Designing a minibinder against a very short patch repair endonuclease

The most distinctive residue of this site is a tryptophan on a target helix, flanked by a phenylalanine and a histidine. Around it the surface is crowded with arginines and lysines, and a second tryptophan lies beside a tyrosine on a neighbouring helix. The target is the very short patch repair endonuclease from Alphaproteobacteria, a DNA repair enzyme. The binder is an 83-residue helical minibinder. Every structure and binding effect below was computed; none was measured.

Target sequence: MRRRTDVFSPEKRSEVMRAVKSANTGPEIALRRALCARGLRYRLHGALPGRPDLVFARARSVIFVHGCFWHGHDCPRGRRLPKANAAYWRAKIARNRARDRKALVDLNRLGWRALVLWECELKAIDRAARKAAAWLSRGAT
Starting binder sequence: MPFDLDSFSNESLEEILAFVEALEEGAGDEEFIVDAARDLRNDPEFRGMPPELAQLMQEVLEAFLNGEDLEDFIAEIRERISQ

Computed backbone of the complex, before any changes:
């Protein structure tokens, strides 16, 4: 019998902890490496509305990498709201989404283009990098 | 533990409690737990939280994943909220 709320076996807990540690180095860094391999140069964490994850100054373009749960992505992961305290979670996600929308509007008013990449999309990192590269090319005029 | 719970508002304490309850409800959903940890650890300010609250939530998540007993911590939070 487990001694508290942990429902993972010791072996499964080790696997999940390793995955958690990879997430700290993981998909965003992999995306950055894939973009760099394609010759795309960026700055990290610009002082722009919403504090974008990647800033492409020459193209006046930014990329956000959003967590699906915290930013309320319309996908299976993002639609999975906790049943406990559901009103709290709906309100919290709604505030995050409103903040995200305001940041995109503010960026547009400053002449910047923005792309959102969701963490579920980063499971296919090469596809995500191609999508970003194509999007950046369309804005380069 | 490392945080002075008296320094958090009842609203912040309710957020921690709601987070713990979501972890228990989502236990066994590896992708949910990994995504939550990544968001909290990498860019807490972009997730709409004050840094100190995000730090506490990160430590709660890590304690949960390490198999630490959170019952006394949860009881302490509930007691403070009810006062």
């Amino acid at each position: 019998m487990r001694r508290r709320t942990d429902v993972f076996s010791p072996e499964k807990r080790s696997e999940v902890m390793r995955a958690v540690k990879s997430a700290n180095t993981g998909p965003e860094i992999a995306l950055r490496r894939a973009l760099c391999a394609r010759g795309l140069r960026y700055r990290l964490h610009g002082a722009l509305p919403g504090r974008p994850d990647l800033v492409f100054a020459r193209a006046r373009s930014v990329i956000f990498v959003h967590g699906c749960f915290w930013h309320g992505h319309d996908c299976p992961r993002g639609r999975r709201l906790p049943k406990a305290n559901a009103a709290y979670w709906r309100a919290k996600i709604a505030r995050n989404r409103a903040r995200d929308r305001k940041a995109l509007v503010d960026l547009n008013r400053l002449g910047w283009r923005a792309l959102v990449l969701w963490e579920c999309e980063l499971k296919a990192i090469d596809r995500a990098a191609r999508k970003a590269a194509a999007w950046l090319s369309r804005g380069a005029t | 533990m490392p945080f002075d719970l008296d320094s958090f508002s009842n609203e912040s304490l309710e957020e921690i409690l709601a987070f713990v309850e979501a972890l228990e409800e989502g236990a066994g959903d590896e992708e949910f737990i990994v995504d939550a940890a990544r968001d909290l650890r990498n860019d807490p300010e972009f997730r709409g939280m004050p840094p100190e609250l995000a730090q506490l939530m990160q430590e709660v998540l890590e304690a949960f994943l390490n198999g630490e007993d959170l019952e006394d911590f949860i009881a302490e939070i509930r007691e403070r909220i009810s006062q």

The distinctive tryptophan is the target's Trp70, and the second is its Trp89, beside Tyr88. In the starting model, binder helix 1 lay along Tyr88, Trp89 and the loop around Pro82, while binder helix 2 crossed Trp70. Each mutant below was built on the current lead, which at first was the starting design.

1. The first mutant carried the substitutions E15Q and D69E. Binder Glu15, on helix 1, had packed against the target's Tyr88; binder Asp69, in a loop, had made only slight contact with the target's Arg3 and Arg4. Per the computation, E15Q with D69E appeared to be neutral for binding, and the current lead stayed in place. In the model, Gln15 only grazed Tyr88, while Glu69 rested on the target's Arg2. The acid at 69 was kept, which may be why little changed there.

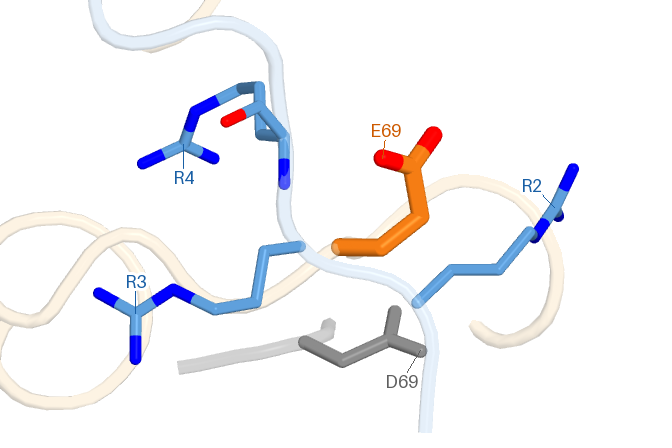
Close-up of D69E, with the old side chain gray, the new one orange and the target's Arg2, Arg3 and Arg4 blue. Dashes in these pictures mark polar contacts in a single prediction; the text follows the consensus of the predictions, so the two can differ.

2. The next mutant combined A18Q and E31A. Binder Ala18, on helix 1, had sat against the target's Asn85, Tyr88 and Trp89. Binder Glu31, on helix 2, had formed salt bridges with the target's Arg77 and Lys123. Had A18Q and E31A gone ahead, the current lead would have remained by far the better predicted binder, so it was kept. The mutant could not be placed on the target with confidence, so there are no new contacts to read. Loss of the negative charge facing Arg77 and Lys123 may have contributed, but the two substitutions cannot be separated.

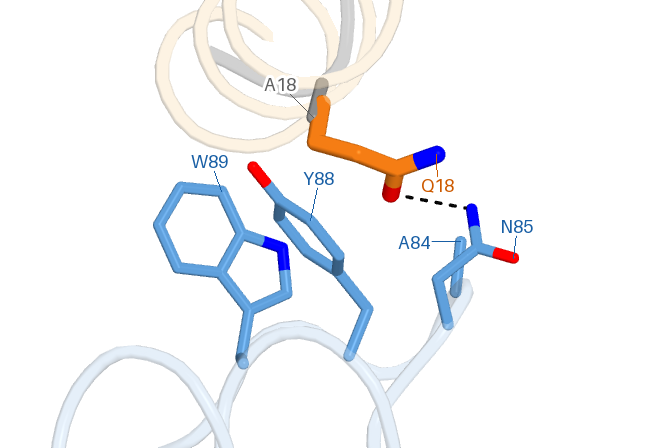
Close-up of A18Q beside the target's Ala84, Asn85, Tyr88 and Trp89.

3. This mutant joined R41K and L65V. Binder Arg41, on helix 2, had packed on the target's Asn24. Binder Leu65, on helix 4, had packed on the target's Phe8 and Met17, with its backbone hydrogen-bonded to Arg13. Per the model, R41K with L65V probably enhanced recognition of the target, and the mutant became the current lead. Lys41 now hydrogen-bonded to the backbone of the target's Lys21 and packed on Lys21, Ser22 and Ala23. Val65 kept the backbone bond to Arg13 and packed on Val16 and Met17. Both positions kept their chemical character, and the new contacts may explain the gain, though not which substitution earned it.

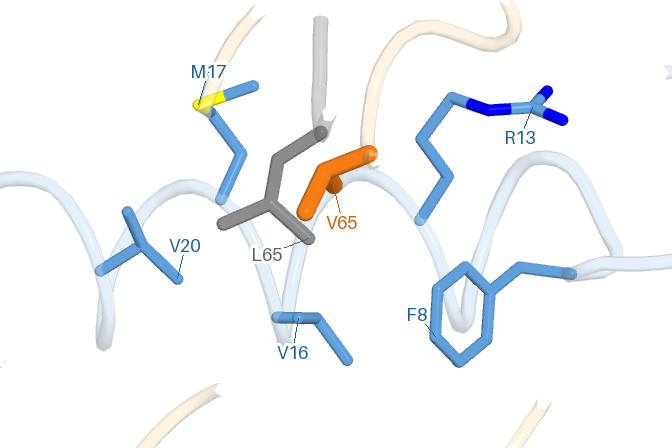
Close-up of L65V beside the target's Phe8, Arg13, Val16, Met17 and Val20.

4. The substitutions here were E25D and L70I. Binder Glu25, near the end of helix 1, had packed on the target's Pro82 and Lys83, and its side chain had hydrogen-bonded to the backbone of Lys83 and Ala84. Binder Leu70, in a loop, had no steady contact with the target. For the variant with E25D and L70I, predicted target affinity was lower than that of the current lead, which was retained. Again the model gave no trustworthy placement. Aspartate has the same charge as glutamate but is one carbon shorter, so it may have reached the loop less well.

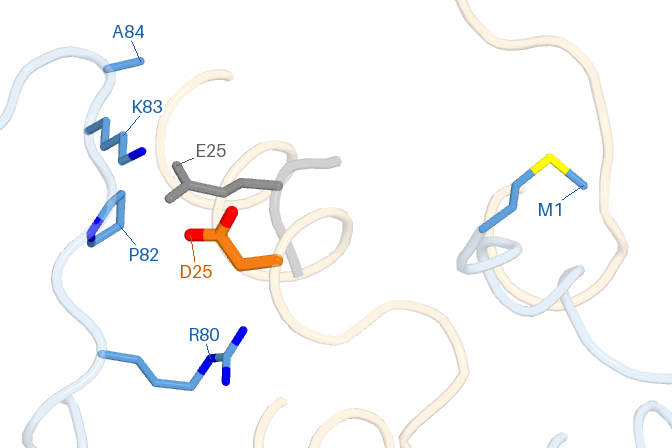
Close-up of E25D beside the target's Met1, Arg80, Pro82, Lys83 and Ala84.

5. This mutant paired E11D with F64H. Binder Glu11, on helix 1, had touched nothing steadily, and binder Phe64, on helix 4, had only brushed the target's Arg2. Per the computation, E11D with F64H appeared to be neutral for binding, and the current lead was unchanged. Neither Asp11 nor His64 found a steady partner. With so little contact at either position beforehand, there was probably little to lose.

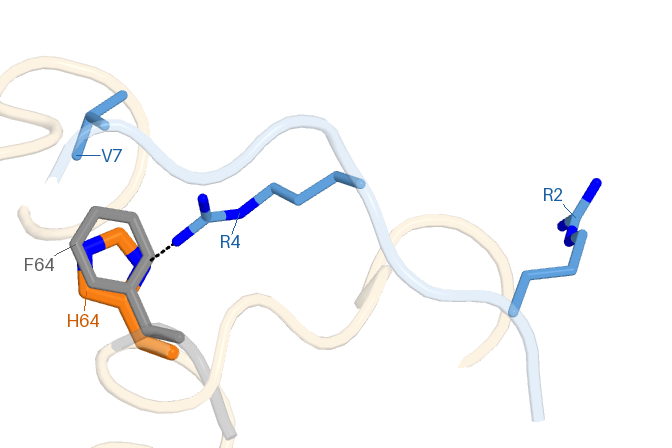
Close-up of F64H beside the target's Arg2, Arg4 and Val7.

6. A single substitution followed, D39Y. Binder Asp39, in the middle of helix 2, had packed on the target's Trp70 and hydrogen-bonded to it. With D39Y in place, the current lead was outperformed as a predicted binder, and the mutant replaced it. Tyr39 packed on Trp70 and on the target's Asn96, to which it also hydrogen-bonded. Elsewhere, binder Arg38 gained a salt bridge with the target's Asp53, while binder Asp35 gave up its salt bridge with Arg77. An aromatic ring offers a tryptophan more surface than a small acid does, which is a likely reason for the gain. As the only change, D39Y can be given the credit.

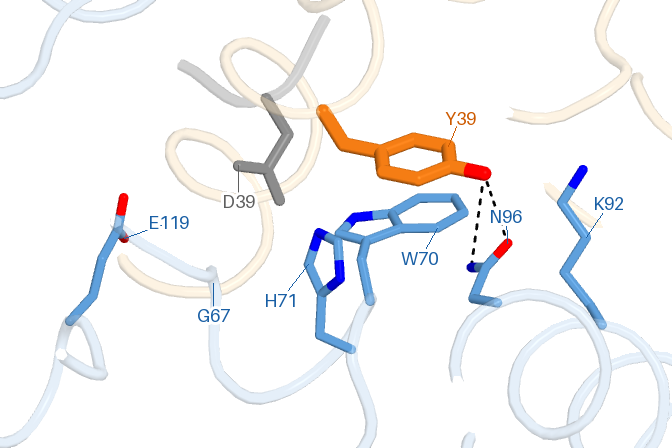
Close-up of D39Y beside the target's Gly67, Trp70, His71, Lys92, Asn96 and Glu119.

7. The next mutant carried E25I and G67N. Binder Glu25 still packed on the target's Pro82 and Lys83 and hydrogen-bonded to the backbone of Lys83 and Ala84; binder Gly67, in a loop, touched the target's Arg13 only lightly. Per the model, E25I with G67N probably left recognition of the target intact, and the current lead stood. Ile25 packed on Arg80 and Pro82, with its backbone hydrogen-bonded to Arg80, and Asn67 packed on the target's Asp6. Greasy contact with the proline may have made up for the lost side-chain hydrogen bonds.

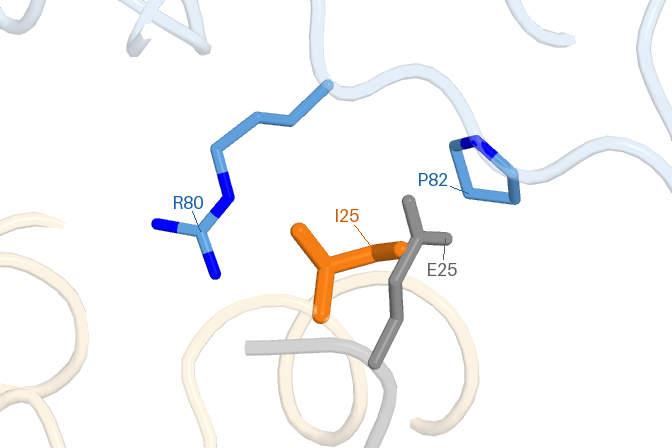
Close-up of E25I beside the target's Arg80 and Pro82, with the old binder laid onto the new pose.

8. Here E15R was combined with Y39F. In the current lead, binder Glu15 packed on and hydrogen-bonded to the target's Tyr88 and formed a salt bridge with Lys92. Binder Tyr39 packed on the target's Trp70 and Asn96, with a hydrogen bond to Asn96. For the variant with E15R and Y39F, predicted target affinity was lower, so the current lead was kept. Arg15 only skimmed Tyr88. Phe39 still packed on Trp70, and now on Lys92, but lost the bond to Asn96. A positive side chain placed near Lys92 may have been unfavorable, though Y39F could equally have contributed.

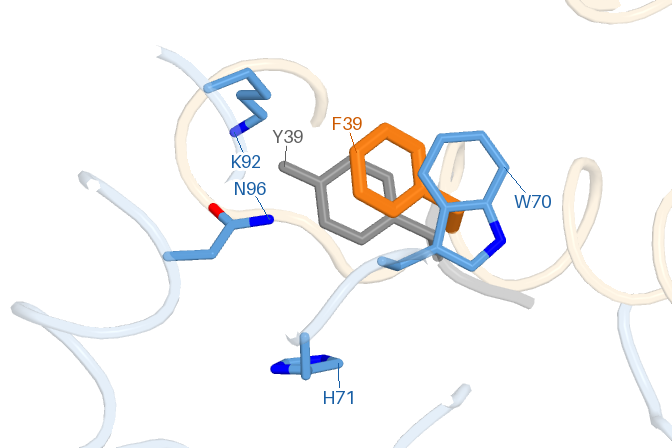
Close-up of Y39F beside the target's Trp70, His71, Lys92 and Asn96.

9. This mutant combined E15P with G26F. Binder Glu15 had the same contacts with the target's Tyr88 and Lys92 as before, and binder Gly26, at the end of helix 1, had no steady contact. Per the computation, E15P with G26F appeared to boost binding, and the mutant became the current lead. Pro15 still packed on Tyr88 without the salt bridge to Lys92, and Phe26 packed on the target's Pro82. The added aromatic contact with Pro82 is a plausible source of the gain, but the pair was not separated.

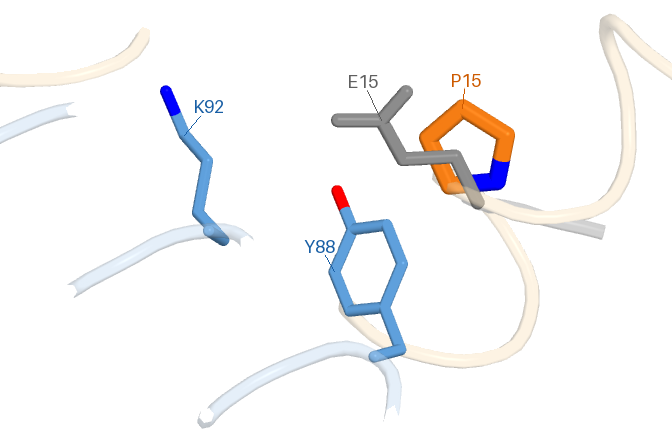
Close-up of E15P beside the target's Tyr88 and Lys92.

10. The substitutions were A18M and E21N, both on helix 1. Binder Ala18 packed on the target's Asn85, Tyr88 and Trp89; binder Glu21 packed on Ala84 and hydrogen-bonded to Asn85. Had A18M and E21N gone ahead, the current lead would have remained the better predicted binder, so it was retained. Met18 touched the same three residues, and Asn21 kept its bond to Asn85 but not its contact with Ala84. Binder Pro15 also lost Tyr88, and binder Phe46 lost Trp70. Methionine's extra bulk may have disturbed a close fit.

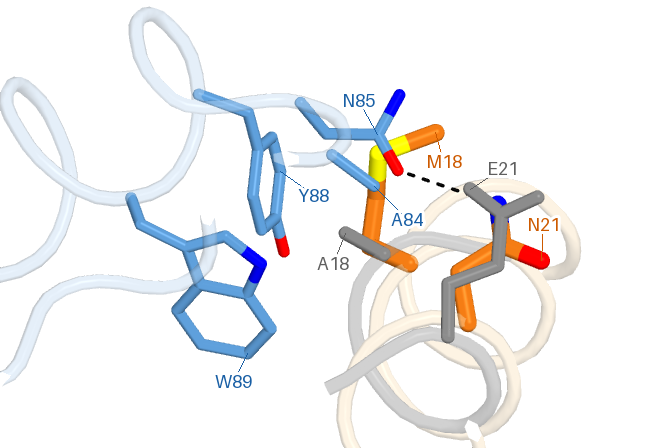
Close-up of A18M and E21N beside the target's Ala84, Asn85, Tyr88 and Trp89.

11. One substitution was made, K41R. Binder Lys41, on helix 2, packed on the target's Ala23. Per the model, K41R probably left recognition of the target intact, and the current lead was unchanged. Arg41 kept Ala23 and hydrogen-bonded to the backbone of the target's Ser22. Both side chains are long and positively charged, which probably explains why they were interchangeable here.

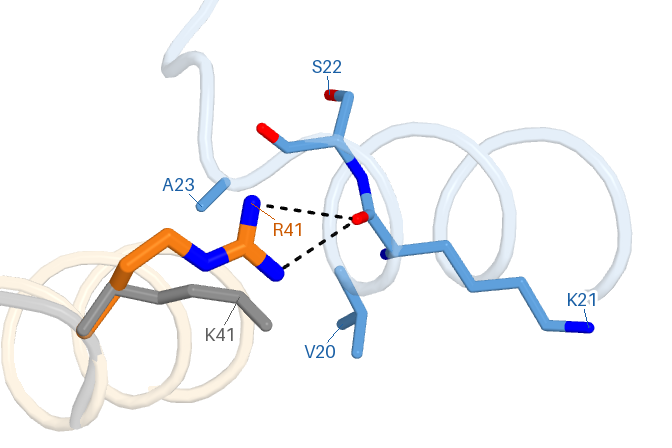
Close-up of K41R beside the target's Val20, Lys21, Ser22 and Ala23.

12. This mutant joined A22E and R38N. Binder Ala22, on helix 1, packed on the target's Pro82 and Trp89. Binder Arg38, on helix 2, formed salt bridges with the target's Glu28 and Asp53 and hydrogen-bonded to the backbone of Val65. For the variant with A22E and R38N, predicted target affinity was far lower, and the current lead was kept. Glu22 packed on Phe69, Pro82 and Trp89, whereas Asn38 made only faint contact with Ala23 and Thr25. Asparagine is uncharged and cannot replace the salt bridges, a likely part of the loss; the share due to A22E is unknown.

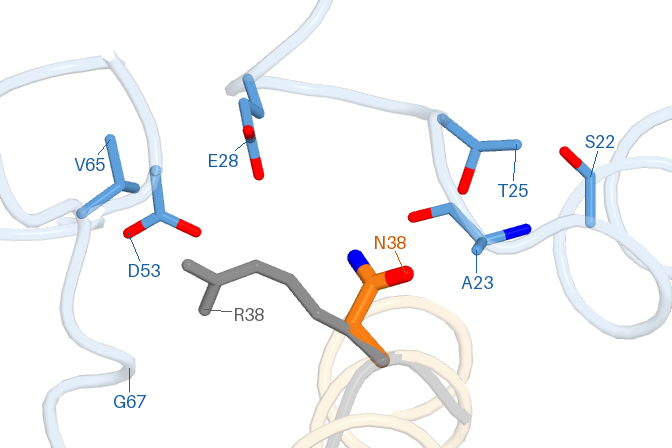
Close-up of R38N beside the target's Ser22, Ala23, Thr25, Glu28, Asp53, Val65 and Gly67.

13. The pair here was E21D and R38H. Binder Glu21 packed on the target's Ala84 and hydrogen-bonded to Asn85, and binder Arg38 held Glu28, Asp53 and the backbone of Val65 as before. Per the computation, E21D with R38H appeared to compromise binding, and the current lead stayed. Asp21 reproduced both of the old contacts. His38 hydrogen-bonded to the backbone of the target's Ala19 and packed on Ser22, Asn24 and Thr25, but formed no salt bridge. The lost charge pairing is the likelier cause.

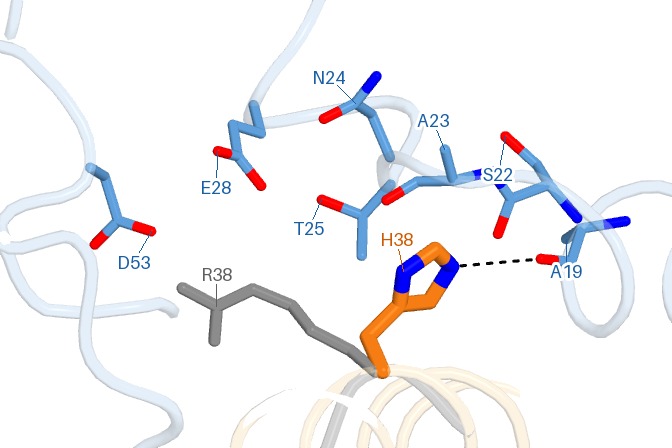
Close-up of R38H beside the target's Ala19, Ser22, Ala23, Asn24, Thr25, Glu28 and Asp53.

14. Two helix 2 substitutions were combined, D35F and Y39L. Binder Asp35 packed on the target's Trp70 but lay close to Glu119, which is also negative. Binder Tyr39 packed on Trp70 and His71 and hydrogen-bonded to Asn96. With D35F and Y39L in place, the current lead was merely matched as a predicted binder, and it was kept. Phe35 packed on Thr25, Val65, His66, Gly67 and Glu119, while Leu39 retained only Trp70. Gains at 35 may have offset losses at 39.

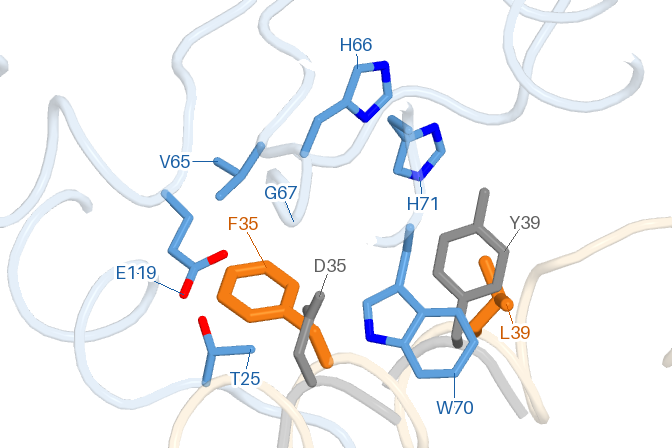
Close-up of D35F and Y39L beside the target's Thr25, Val65, His66, Gly67, Trp70, His71 and Glu119.

15. The next mutant carried D35E and A37G. Binder Asp35 had the same surroundings, Trp70 and the like-charged Glu119, and binder Ala37 packed on the target's Val20. Per the model, D35E with A37G probably left recognition of the target intact, and the current lead stood. Glu35 hydrogen-bonded to the backbone of the target's Cys68 and still packed on Trp70, but remained near Glu119. Gly37 touched Val20 only slightly. Keeping the negative charge at 35 may have left that repulsion unrelieved.

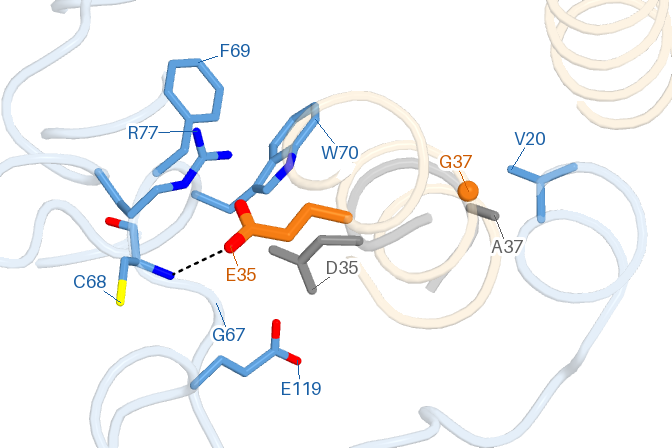
Close-up of D35E and A37G beside the target's Val20, Gly67, Cys68, Phe69, Trp70, Arg77 and Glu119.

16. This mutant paired E31D with D35M. Binder Glu31 formed salt bridges with the target's Arg77 and Lys123 but sat near Glu119; binder Asp35 packed on Trp70, also near Glu119. For the variant with E31D and D35M, predicted target affinity was higher, and the mutant became the current lead. Asp31 made only light contact with Arg77 and Glu119. Met35 packed on Thr25, Gly67 and Glu119, and binder Tyr39 exchanged its bond to Asn96 for one to the backbone of Gly67. Removing a negative charge near Glu119 may have helped, although E31D came with it.

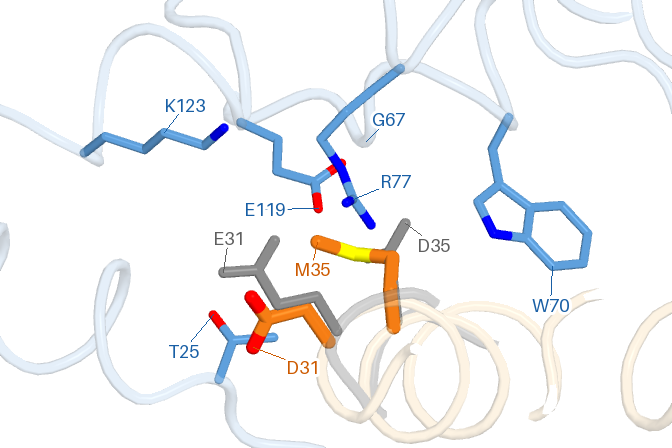
Close-up of D35M and E31D beside the target's Thr25, Gly67, Trp70, Arg77, Glu119 and Lys123.

The last mutant was the best design overall, and it was predicted to bind far better than the starting design. It carried E15P, G26F, E31D, D35M, D39Y, R41K and L65V.

Final binder sequence: MPFDLDSFSNESLEPILAFVEALEEFAGDEDFIVMAARYLKNDPEFRGMPPELAQLMQEVLEAFVNGEDLEDFIAEIRERISQ

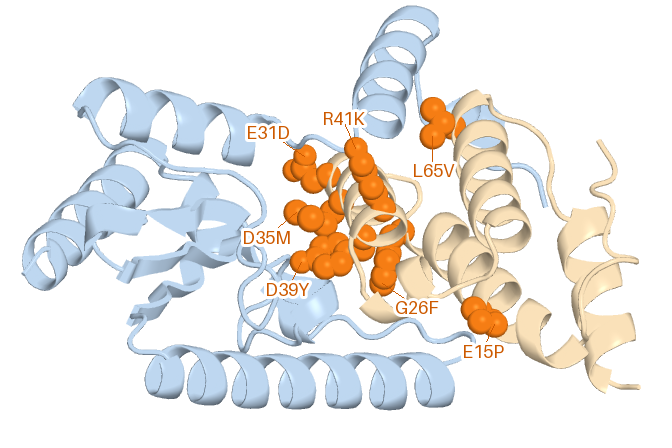
The whole final complex, with the target pale blue, the binder pale orange and the side chains that differ from the start shown as orange spheres.

What, then, does this target want from a binder? The predictions favor an aromatic residue at binder position 39, against the target's Trp70. Tyrosine there was the clearest single gain; phenylalanine and leucine were tried only alongside other changes. At position 35, near Glu119, they favor an uncharged, greasy side chain such as methionine, with the doubt that E31D accompanied it. Position 38 called for arginine, facing Glu28 and Asp53: both replacements coincided with losses, though each had a partner.

Along helix 1, the predictions favor a small alanine at 18, against Tyr88 and Trp89, since both larger residues appeared in weaker mutants. Near Pro82, Phe26 came in with a gain, and position 25 seemed to accept glutamate or isoleucine, but perhaps not the shorter aspartate. At 15, proline arrived with a gain and arginine with a loss, so a positive charge near Lys92 is best avoided. Position 41 took lysine or arginine equally well. Valine at 65 suited the greasy patch of Val16 and Met17, though it was never tested alone.

The broader lesson is to match the surface piece by piece: aromatic and greasy groups on Trp70 and Pro82, a positive charge for Glu28 and Asp53, and no needless negative charge beside Glu119.